The target is a phospholipid-binding protein from Lactobacillaceae: MQISVPLNDHQLLDDRFGKYATEMIADHPVRSFPITITDAPANTQAFALSFIDYDAVPVSGFAWIHWLATDIPGDWHTIPENASQELAGQFIQGNNSNAGGLVNGNPNITTGYVGPQPPDQTHQYTLVVYALDQPLKLTPGFWYNEFRRAVAEHTLAQATLELPSRA

The starting binder is a nanobody, numbered sequentially along its chain rather than by an antibody scheme: EVQLVESGGGLVQPGGSLTLSCAASGSTSSIKSMAWYRQAPGKKRELVAGINGFGVPYYMDSVKGRFTISRDNAKNSVYLQMNSLRAEDTAVYYCAALTTRDGEPVLYWGQGTLVTVSS

Modelled complex:
């Protein structure tokens, strides 16, 4: 199984998905990038994904969770641009790190996609897509600890992509 | 191709209740999930409630505990039970159905039904 995300001419995640986006909620980018999925296992019933900044650890002390989603229809070849907002009720989305008790983020940006805003330098944001043998049926607004355990029980295949986003 | 027809809109007092219905016709076996959106004058269309193909409901925060979405697959219909209605719930409500065509998501829209909550 392979995944792809279009990058710009500088091999970076396009500005509309990150720090320099014009579409913002509470000063955070909210337009999710498109993801193409190829060669998923034939028995795939659903997809899940995580989008995490591990380069945030030297900055904040934590890996930063930007997007968690599951129960994405298993016959999709594309998760379309802005699916996090436009299709929010059509698959299940979890809490990003803005929901964390130590962050106490704006409630309008605590679930779904919140894009990269690296404060210091280009960060590599890790996208993982999981092909699942059954839907996870997690409660909307689930947390990463719940996600990682449920995904581990049902993964048929996974694909990983590093997405650089400029400071 | 999927056609969606909403019904059940109308004028109601604050604190009142309405049930919206949406009937799907055409290629209904291709429907993956269904949802209700709304658009108030001068505002962007927003998701109100959705129910995915696995039966998991989603609600926007401002309607949780007041609205209930349900789906009848045998009738290819989705319903929105709206209780404890407020003036800010006034909008045109749109039914949407998500399908998949050749691995691509395709979203179909109804024409909308007006809900007016007026004291």
């Amino acid at each position: 199984m392979q995944i792809s995300v279009p990058l710009n001419d500088h091999q970076l995640l396009d500005d509309r998905f990150g720090k320099y986006a014009t579409e913002m909620i509470a000063d955070h980018p909210v337009r999710s990038f498109p993801i193409t999925i190829t060669d998923a296992p034939a028995n795939t019933q659903a997809f899940a994904l995580s989008f995490i900044d591990y380069d945030a650890v030297p900055v904040s002390g934590f890996a930063w969770i930007h997007w968690l989603a599951t129960d994405i229809p298993g016959d999709w070849h594309t998760i379309p641009e802005n699916a996090s907002q436009e299709l929010a009720g059509q698959f299940i989305q979890g809490n990003n790190s803005n929901a964390g008790g130590l962050v106490n983020g704006n409630p309008n940006i605590t679930t779904g996609y919140v894009g990269p805003q690296p404060p210091d330098q280009t960060h590599q944001y890790t996208l993982v897509v999981y092909a699942l043998d059954q839907p996870l049926k997690l409660t909307p607004g689930f947390w990463y600890n719940e996600f990682r355990r449920a995904v581990a029980e049902h993964t048929l295949a996974q694909a990983t992509l590093e997405l650089p986003s400029r400071a | 191709e999927v056609q969606l027809v909403e019904s059940g809109g109308g004028l109601v007092q604050p604190g009142g209740s309405l049930t919206l219905s949406c009937a799907a016709s055409g290629s209904t076996s291709s429907i993956k999930s269904m949802a209700w959106y709304r658009q108030a004058p001068g505002k962007k269309r927003e998701l109100v409630a959705g129910i995915n193909g696995f039966g998991v409901p989603y609600y926007m925060d401002s309607v949780k505990g007041r609205f209930t979405i349900s789906r009848d697959n045998a009738k290819n219909s989705v319903y929105l039970q709206m209780n404890s209605l407020r003036a800010e719930d006034t909008a045109v409500y749109y039914c949407a159905a998500l399908t998949t065509r050749d691995g691509e998501p395709v979203l179909y829209w109804g024409q909308g039904t007006l809900v007016t909550v007026s004291s």

The site is mostly loops. The binder's CDR3 lies along target residues D75 to P80, while CDR2 covers target D71, G89, I92, P135, K137 and P140. Target Q90 meets both CDR1 and CDR3. Every structure and outcome here is an in silico prediction, with binding judged by how a model scores the interface.

What does Y58->T do in CDR2, where the tyrosine rests on target G89? It is predicted to strengthen binding and becomes the current lead. T58 packs against target P140, which suggests that a compact side chain fits this spot better than a large ring.

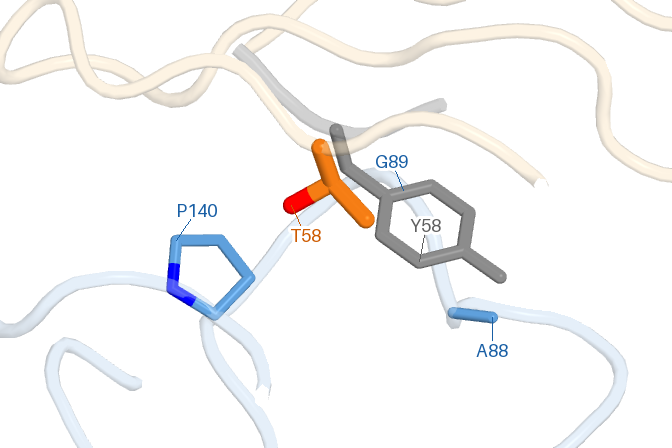
Y58->T, with the old side chain in gray, the new one in orange, and target A88, G89 and P140 in blue. Each close-up shows one of several predicted models, with close polar atoms joined by dashes; some don't hold up in repeat predictions, and the text doesn't count them.

How do T100->F and P105->K fare together in CDR3? In the current lead, T100 packs against and hydrogen-bonds to target D75 and W76, while P105 lies on target W76 and P80. The pair is far inferior by the score and is dropped. No reliable pose emerges, so contacts cannot tell us which mutation is responsible.

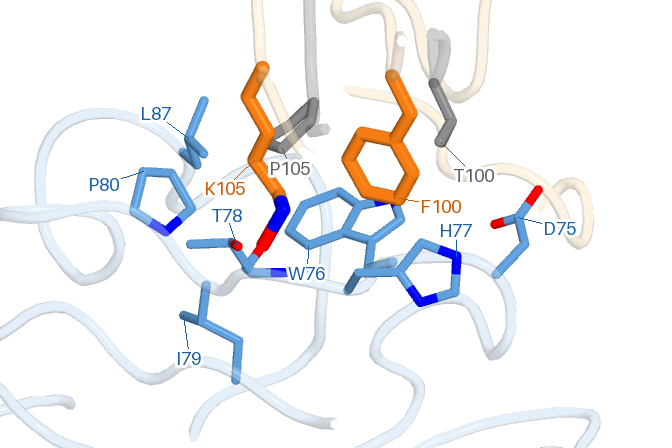
T100->F and P105->K, with target D75 through P80 and L87.

What about M34->I with G103->P? M34 in CDR1 grazes target Q90, and G103 in CDR3 makes a backbone hydrogen bond with target H77. The predicted effect is strongly negative, and the binder cannot be placed with confidence. Proline restricts the backbone and lacks an amide hydrogen, so it may disrupt that pairing, though M34->I could also contribute.

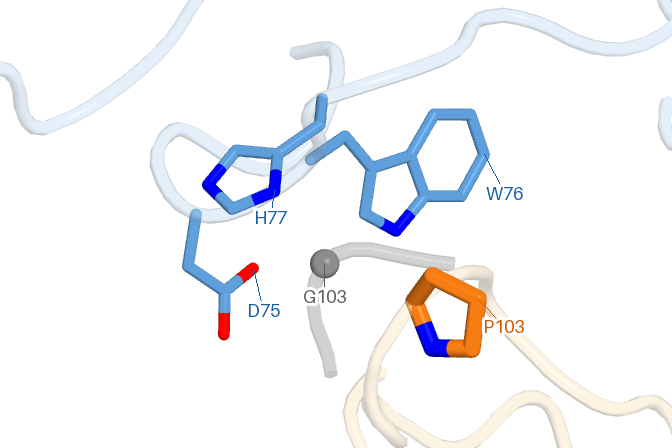
G103->P laid onto the earlier pose, beside target D75, W76 and H77.

What happens with T100->I alone, at the threonine bonded to target D75 and W76? It underperforms the current lead in silico. I100 still packs on W76 but loses the hydrogen bonds and the D75 contact, while binder F54 trades target K137 for A46. Isoleucine is branched like threonine, so the missing hydroxyl is the likely cause.

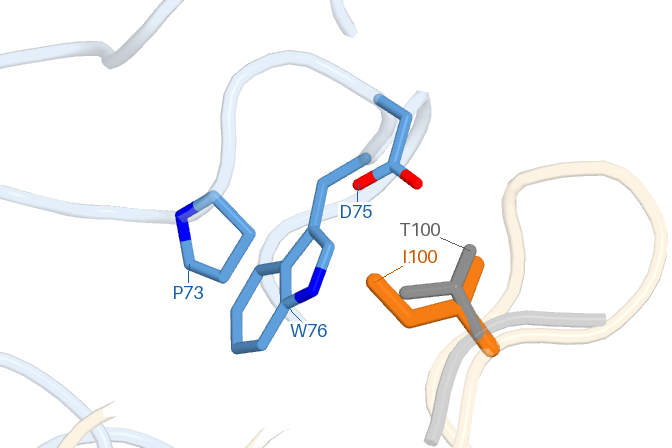
T100->I, with target P73, D75 and W76.

How does the complex respond to M34->Y and F54->W? M34 only brushes target Q90, whereas F54 in CDR2 sits against target D71, P135 and K137. The pair is predicted to stabilize the complex, and both mutations are kept. W54 has the same partners, Y34 lightly touches target G89 and Q90, and binder P105 picks up target L87. The broader ring may cover the proline and the lysine's hydrocarbon stem more fully, but this round cannot separate the two mutations.

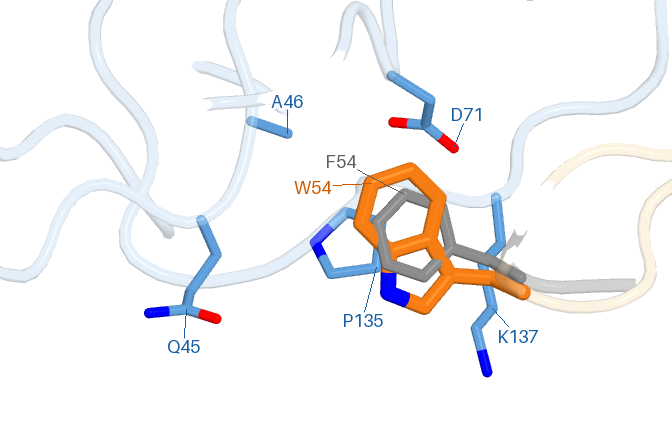
F54->W among target Q45, A46, D71, P135 and K137.

What follows from W54->N and T100->L, which replace the ring on target D71, P135 and K137 and the threonine on target D75 and W76? Predicted binding weakens sharply, and there is no dependable pose. Losing the aromatic surface, the hydroxyl or both could account for it.

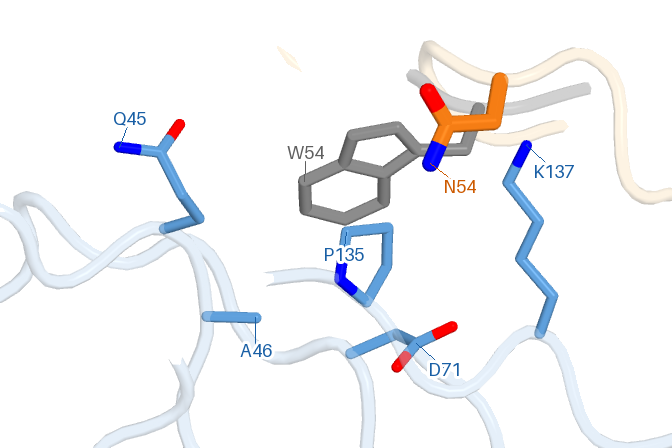
W54->N laid onto the earlier pose, near target D71, P135 and K137.

Does A35->S matter, at a CDR1 alanine that just reaches target Q90? The predicted effect is neutral, so alanine stays. S35 does form a hydrogen bond to Q90, but that bond may merely repay the cost of taking two polar groups away from water.

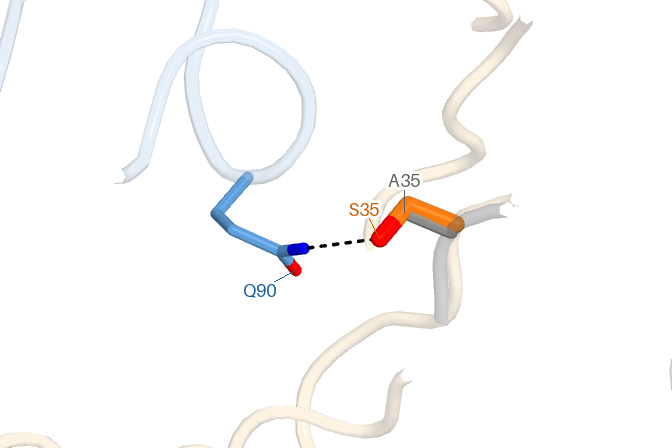
A35->S beside target Q90.

What does reversing a charge with D102->R do, where CDR3 skims target H77? The variant is about level with the current lead by the score and is not adopted. R102 also hardly meets H77, and binder T58 loses its contact with target P140. Position 102 is probably too peripheral for its charge to count for much.

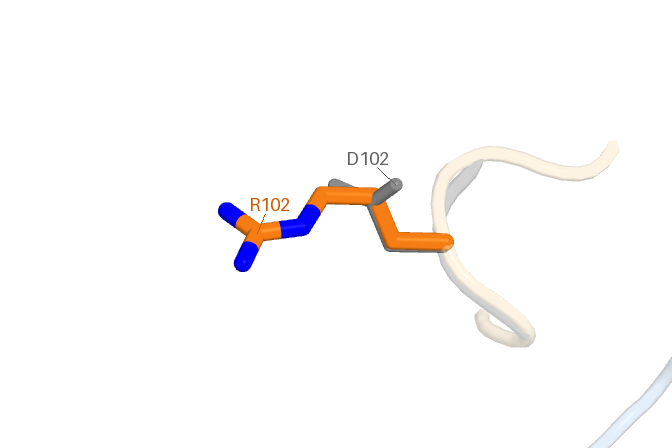
D102->R, with no target residue close enough to draw.

How about A35->L with V56->W? A35 lies at the fringe of target Q90, and V56 in CDR2 nestles against target I92, K137 and P140. The pair is predicted to destabilize the complex greatly, leaving no trustworthy pose. Both mutations add bulk, so crowding at either position is plausible.

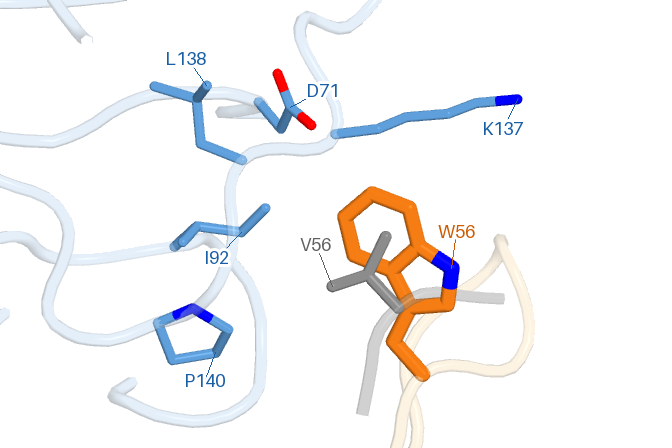
V56->W, with target D71, I92, K137, L138 and P140.

What comes of S33->K, at the CDR1 serine that packs against and hydrogen-bonds to target Q90? It badly underperforms in silico, and its placement is uncertain. A long, charged lysine probably cannot fit where a short hydroxyl meets the glutamine.

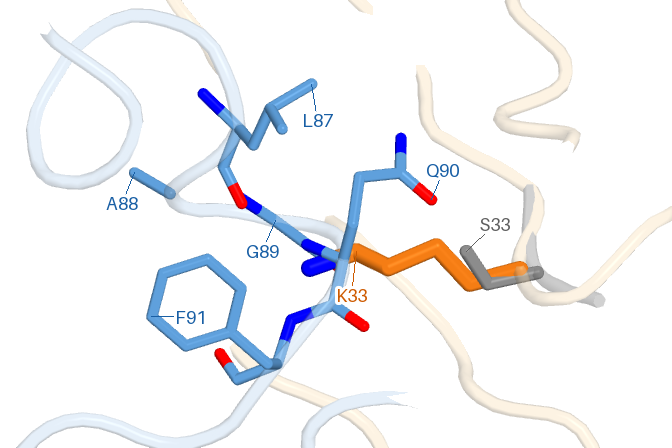
S33->K laid onto the earlier pose, with target L87 through F91.

And G50->R, at a CDR2 glycine in faint contact with target G89? This is far inferior by the score, with no convincing pose. The glycine may matter for the room it leaves the target's loop, room that arginine would take away.

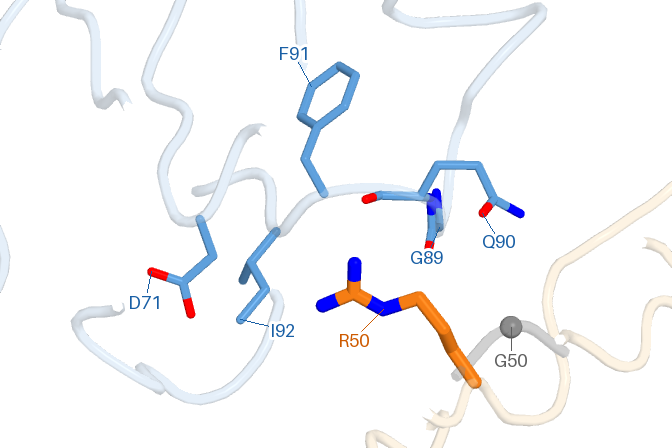
G50->R, with target D71 and G89 through I92.

How do T100->N and L107->Y combine in CDR3? T100 engages target D75 and W76, and L107 leans on target L87. The pair is predicted to weaken binding and is set aside. N100 hydrogen-bonds to D75 but loses W76. Y107 keeps L87 and adds hydrogen bonds to target Q90 and the E86 backbone, while binder S33 stops packing on Q90. The new bonds apparently do not offset the losses, though either mutation could be at fault.

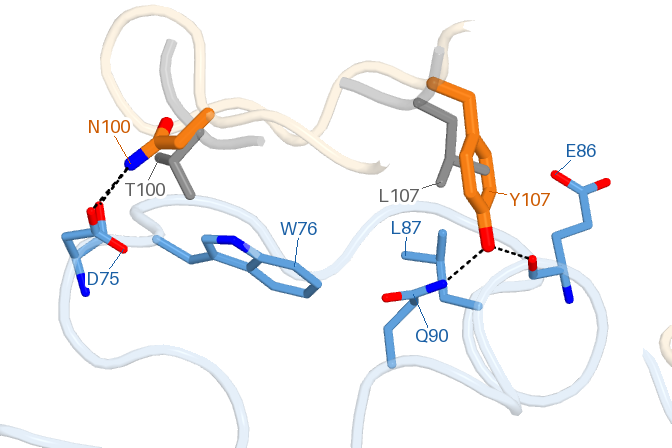
T100->N and L107->Y, with target D75, W76, E86, L87 and Q90.

What does W54->K do by itself, where the tryptophan covers target D71, P135 and K137? The predicted effect is strongly negative, and the model finds no reliable pose. Lysine could in principle pair with D71, but it lacks a flat face and brings positive charge near K137. This patch seems to prefer a ring.

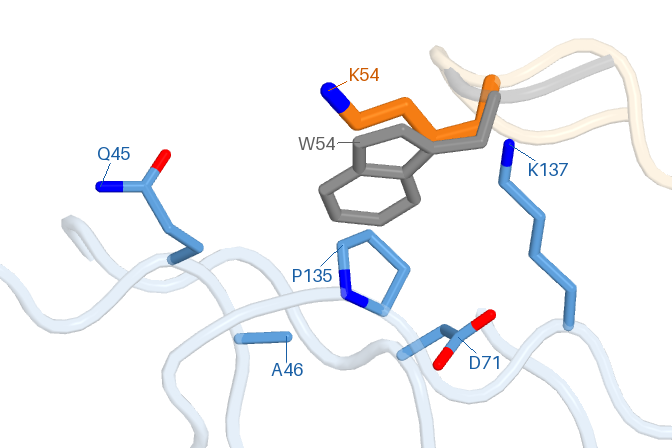
W54->K near target D71, P135 and K137.

Does E104->Q make a difference, at the CDR3 glutamate that hydrogen-bonds to target T78? Predicted binding is essentially unchanged, and the current lead stands. Q104 keeps the bond, while packing is lost between binder S33 and target Q90 and between binder T58 and target P140. The negative charge appears dispensable.

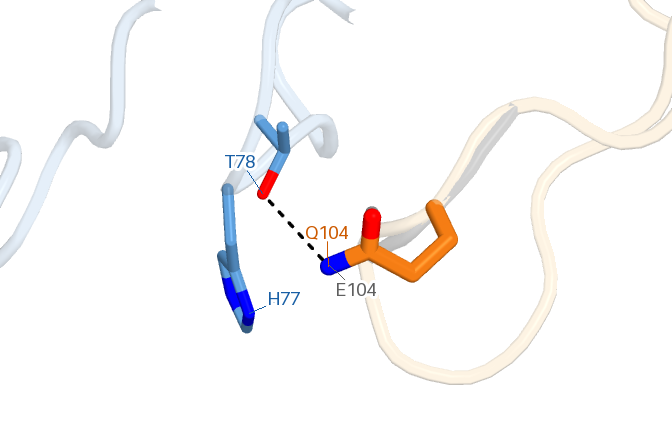
E104->Q beside target H77 and T78.

What about L98->P, at the CDR3 leucine lying across target W76 and Q90? It is predicted to destabilize the complex severely. P98 retains Q90 but loses W76, even as binder G103 gains a backbone hydrogen bond with target T78. Lost hydrophobic contact and a constrained loop base are both plausible causes.

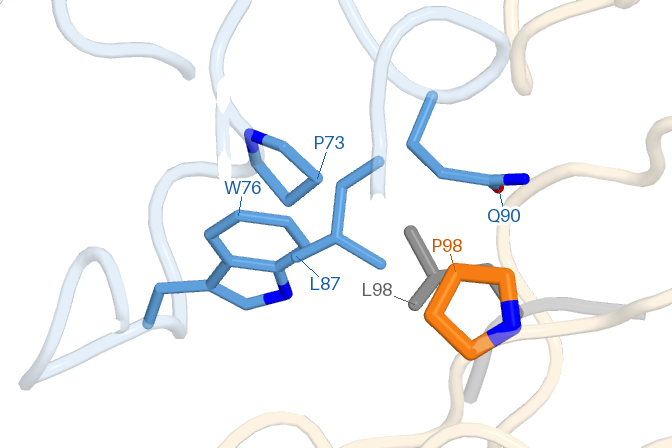
L98->P, with target P73, W76, L87 and Q90.

How does N52->T fare, at a CDR2 asparagine that only grazes target D71, Q90 and I92? It outperforms the current lead in silico and is carried forward. T52 packs against target F91, so its branched shape probably turns a loose approach into a snug one.

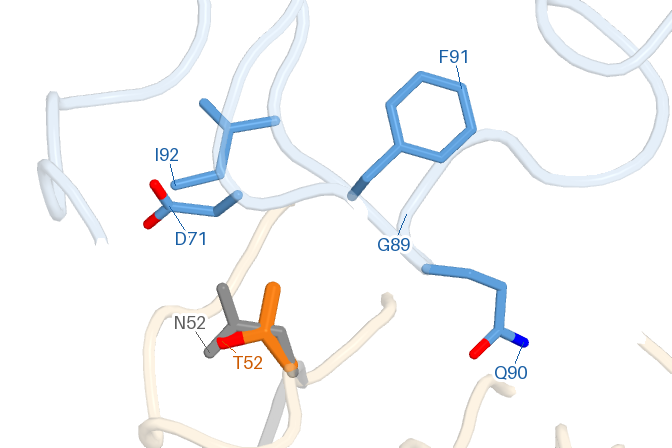
N52->T, with target D71 and G89 through I92.

What happens with I51->H and P105->Y? I51 in CDR2 scarcely meets target G89, and P105 rests on target W76 and P80. The pair is far inferior by the score and is discarded. H51 remains marginal, Y105 packs on target W76, P80 and L87, and binder S33 loses its packing on target Q90. These contacts do not explain so large a drop; either mutation might strain the binder's own loops.

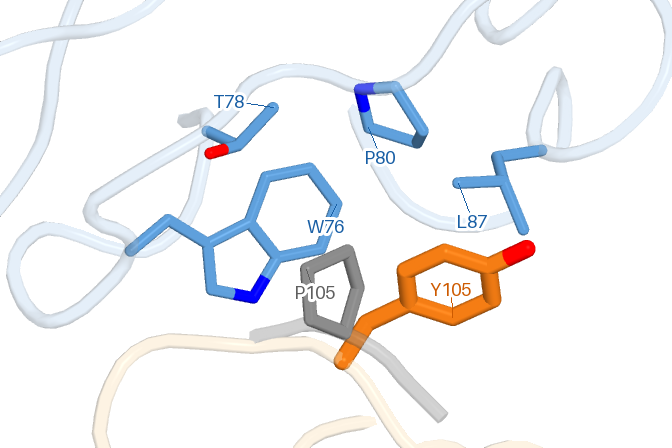
P105->Y, with target W76, T78, P80 and L87.

What do T99->V and E104->I do in CDR3? T99 has no consistent contact with the target, and E104 hydrogen-bonds to target T78. The predicted effect is positive, and both join the current lead. V99 still has no steady partner and I104 only brushes T78, but binder G103 gains a backbone hydrogen bond with that threonine. The two branched, hydrophobic residues may favor an extended loop that pairs better with the target, although neither is tested alone.

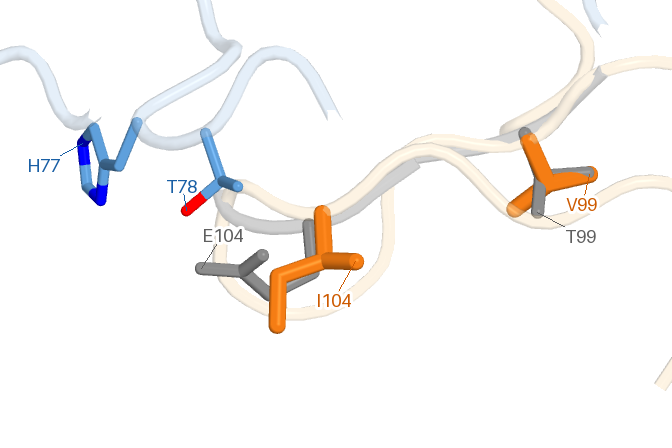
E104->I and T99->V, with target H77 and T78.

That design is the best overall, carrying M34->Y, N52->T, F54->W, Y58->T, T99->V and E104->I. It is far superior to the start by the score, and its interface is predicted with confidence. Its sequence is: EVQLVESGGGLVQPGGSLTLSCAASGSTSSIKSYAWYRQAPGKKRELVAGITGWGVPTYMDSVKGRFTISRDNAKNSVYLQMNSLRAEDTAVYYCAALVTRDGIPVLYWGQGTLVTVSS

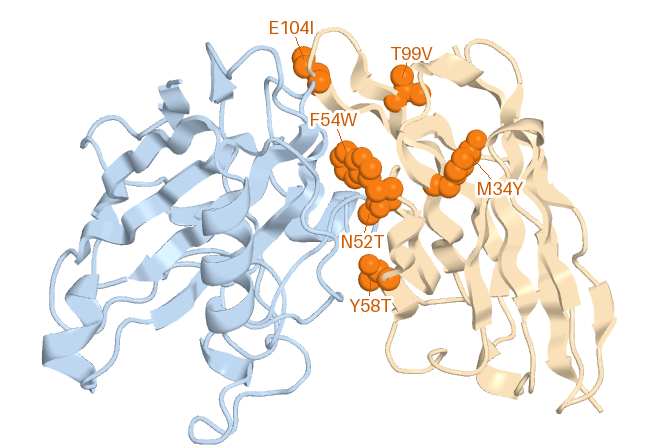
The final complex, with the target in pale blue, the binder in pale orange and the side chains that differ from the start as orange spheres.

For this target, the predictions favor a CDR2 with one broad aromatic among compact side chains. Binder W54 covers target D71, P135 and K137, while binder T52, V56 and T58 fit against target G89, F91, I92, K137 and P140. In CDR3 they favor threonine at 100, which both packs on and hydrogen-bonds to target D75 and W76. Around it, the nonpolar L98, P105 and L107 cover target W76, P80, L87 and Q90, and binder G103 pairs its backbone with target H77 and T78.

A small polar residue suits binder position 33, facing target Q90. Binder K32 forms a salt bridge with target D75, and framework Y37 and L47 meet target E86 and A88, though no round tests these three. Charge at binder positions 102 and 104 seems to matter little.

The predictions argue against long, charged side chains at binder positions 33 and 50, losing the ring at 54, replacing T100, and proline at 98. Proline at 103, extra bulk at 35 or 56, and replacements for P105 also look risky, but that evidence comes only from paired mutations. Overall, close fit and backbone pairing appear to count for more than extra side-chain hydrogen bonds.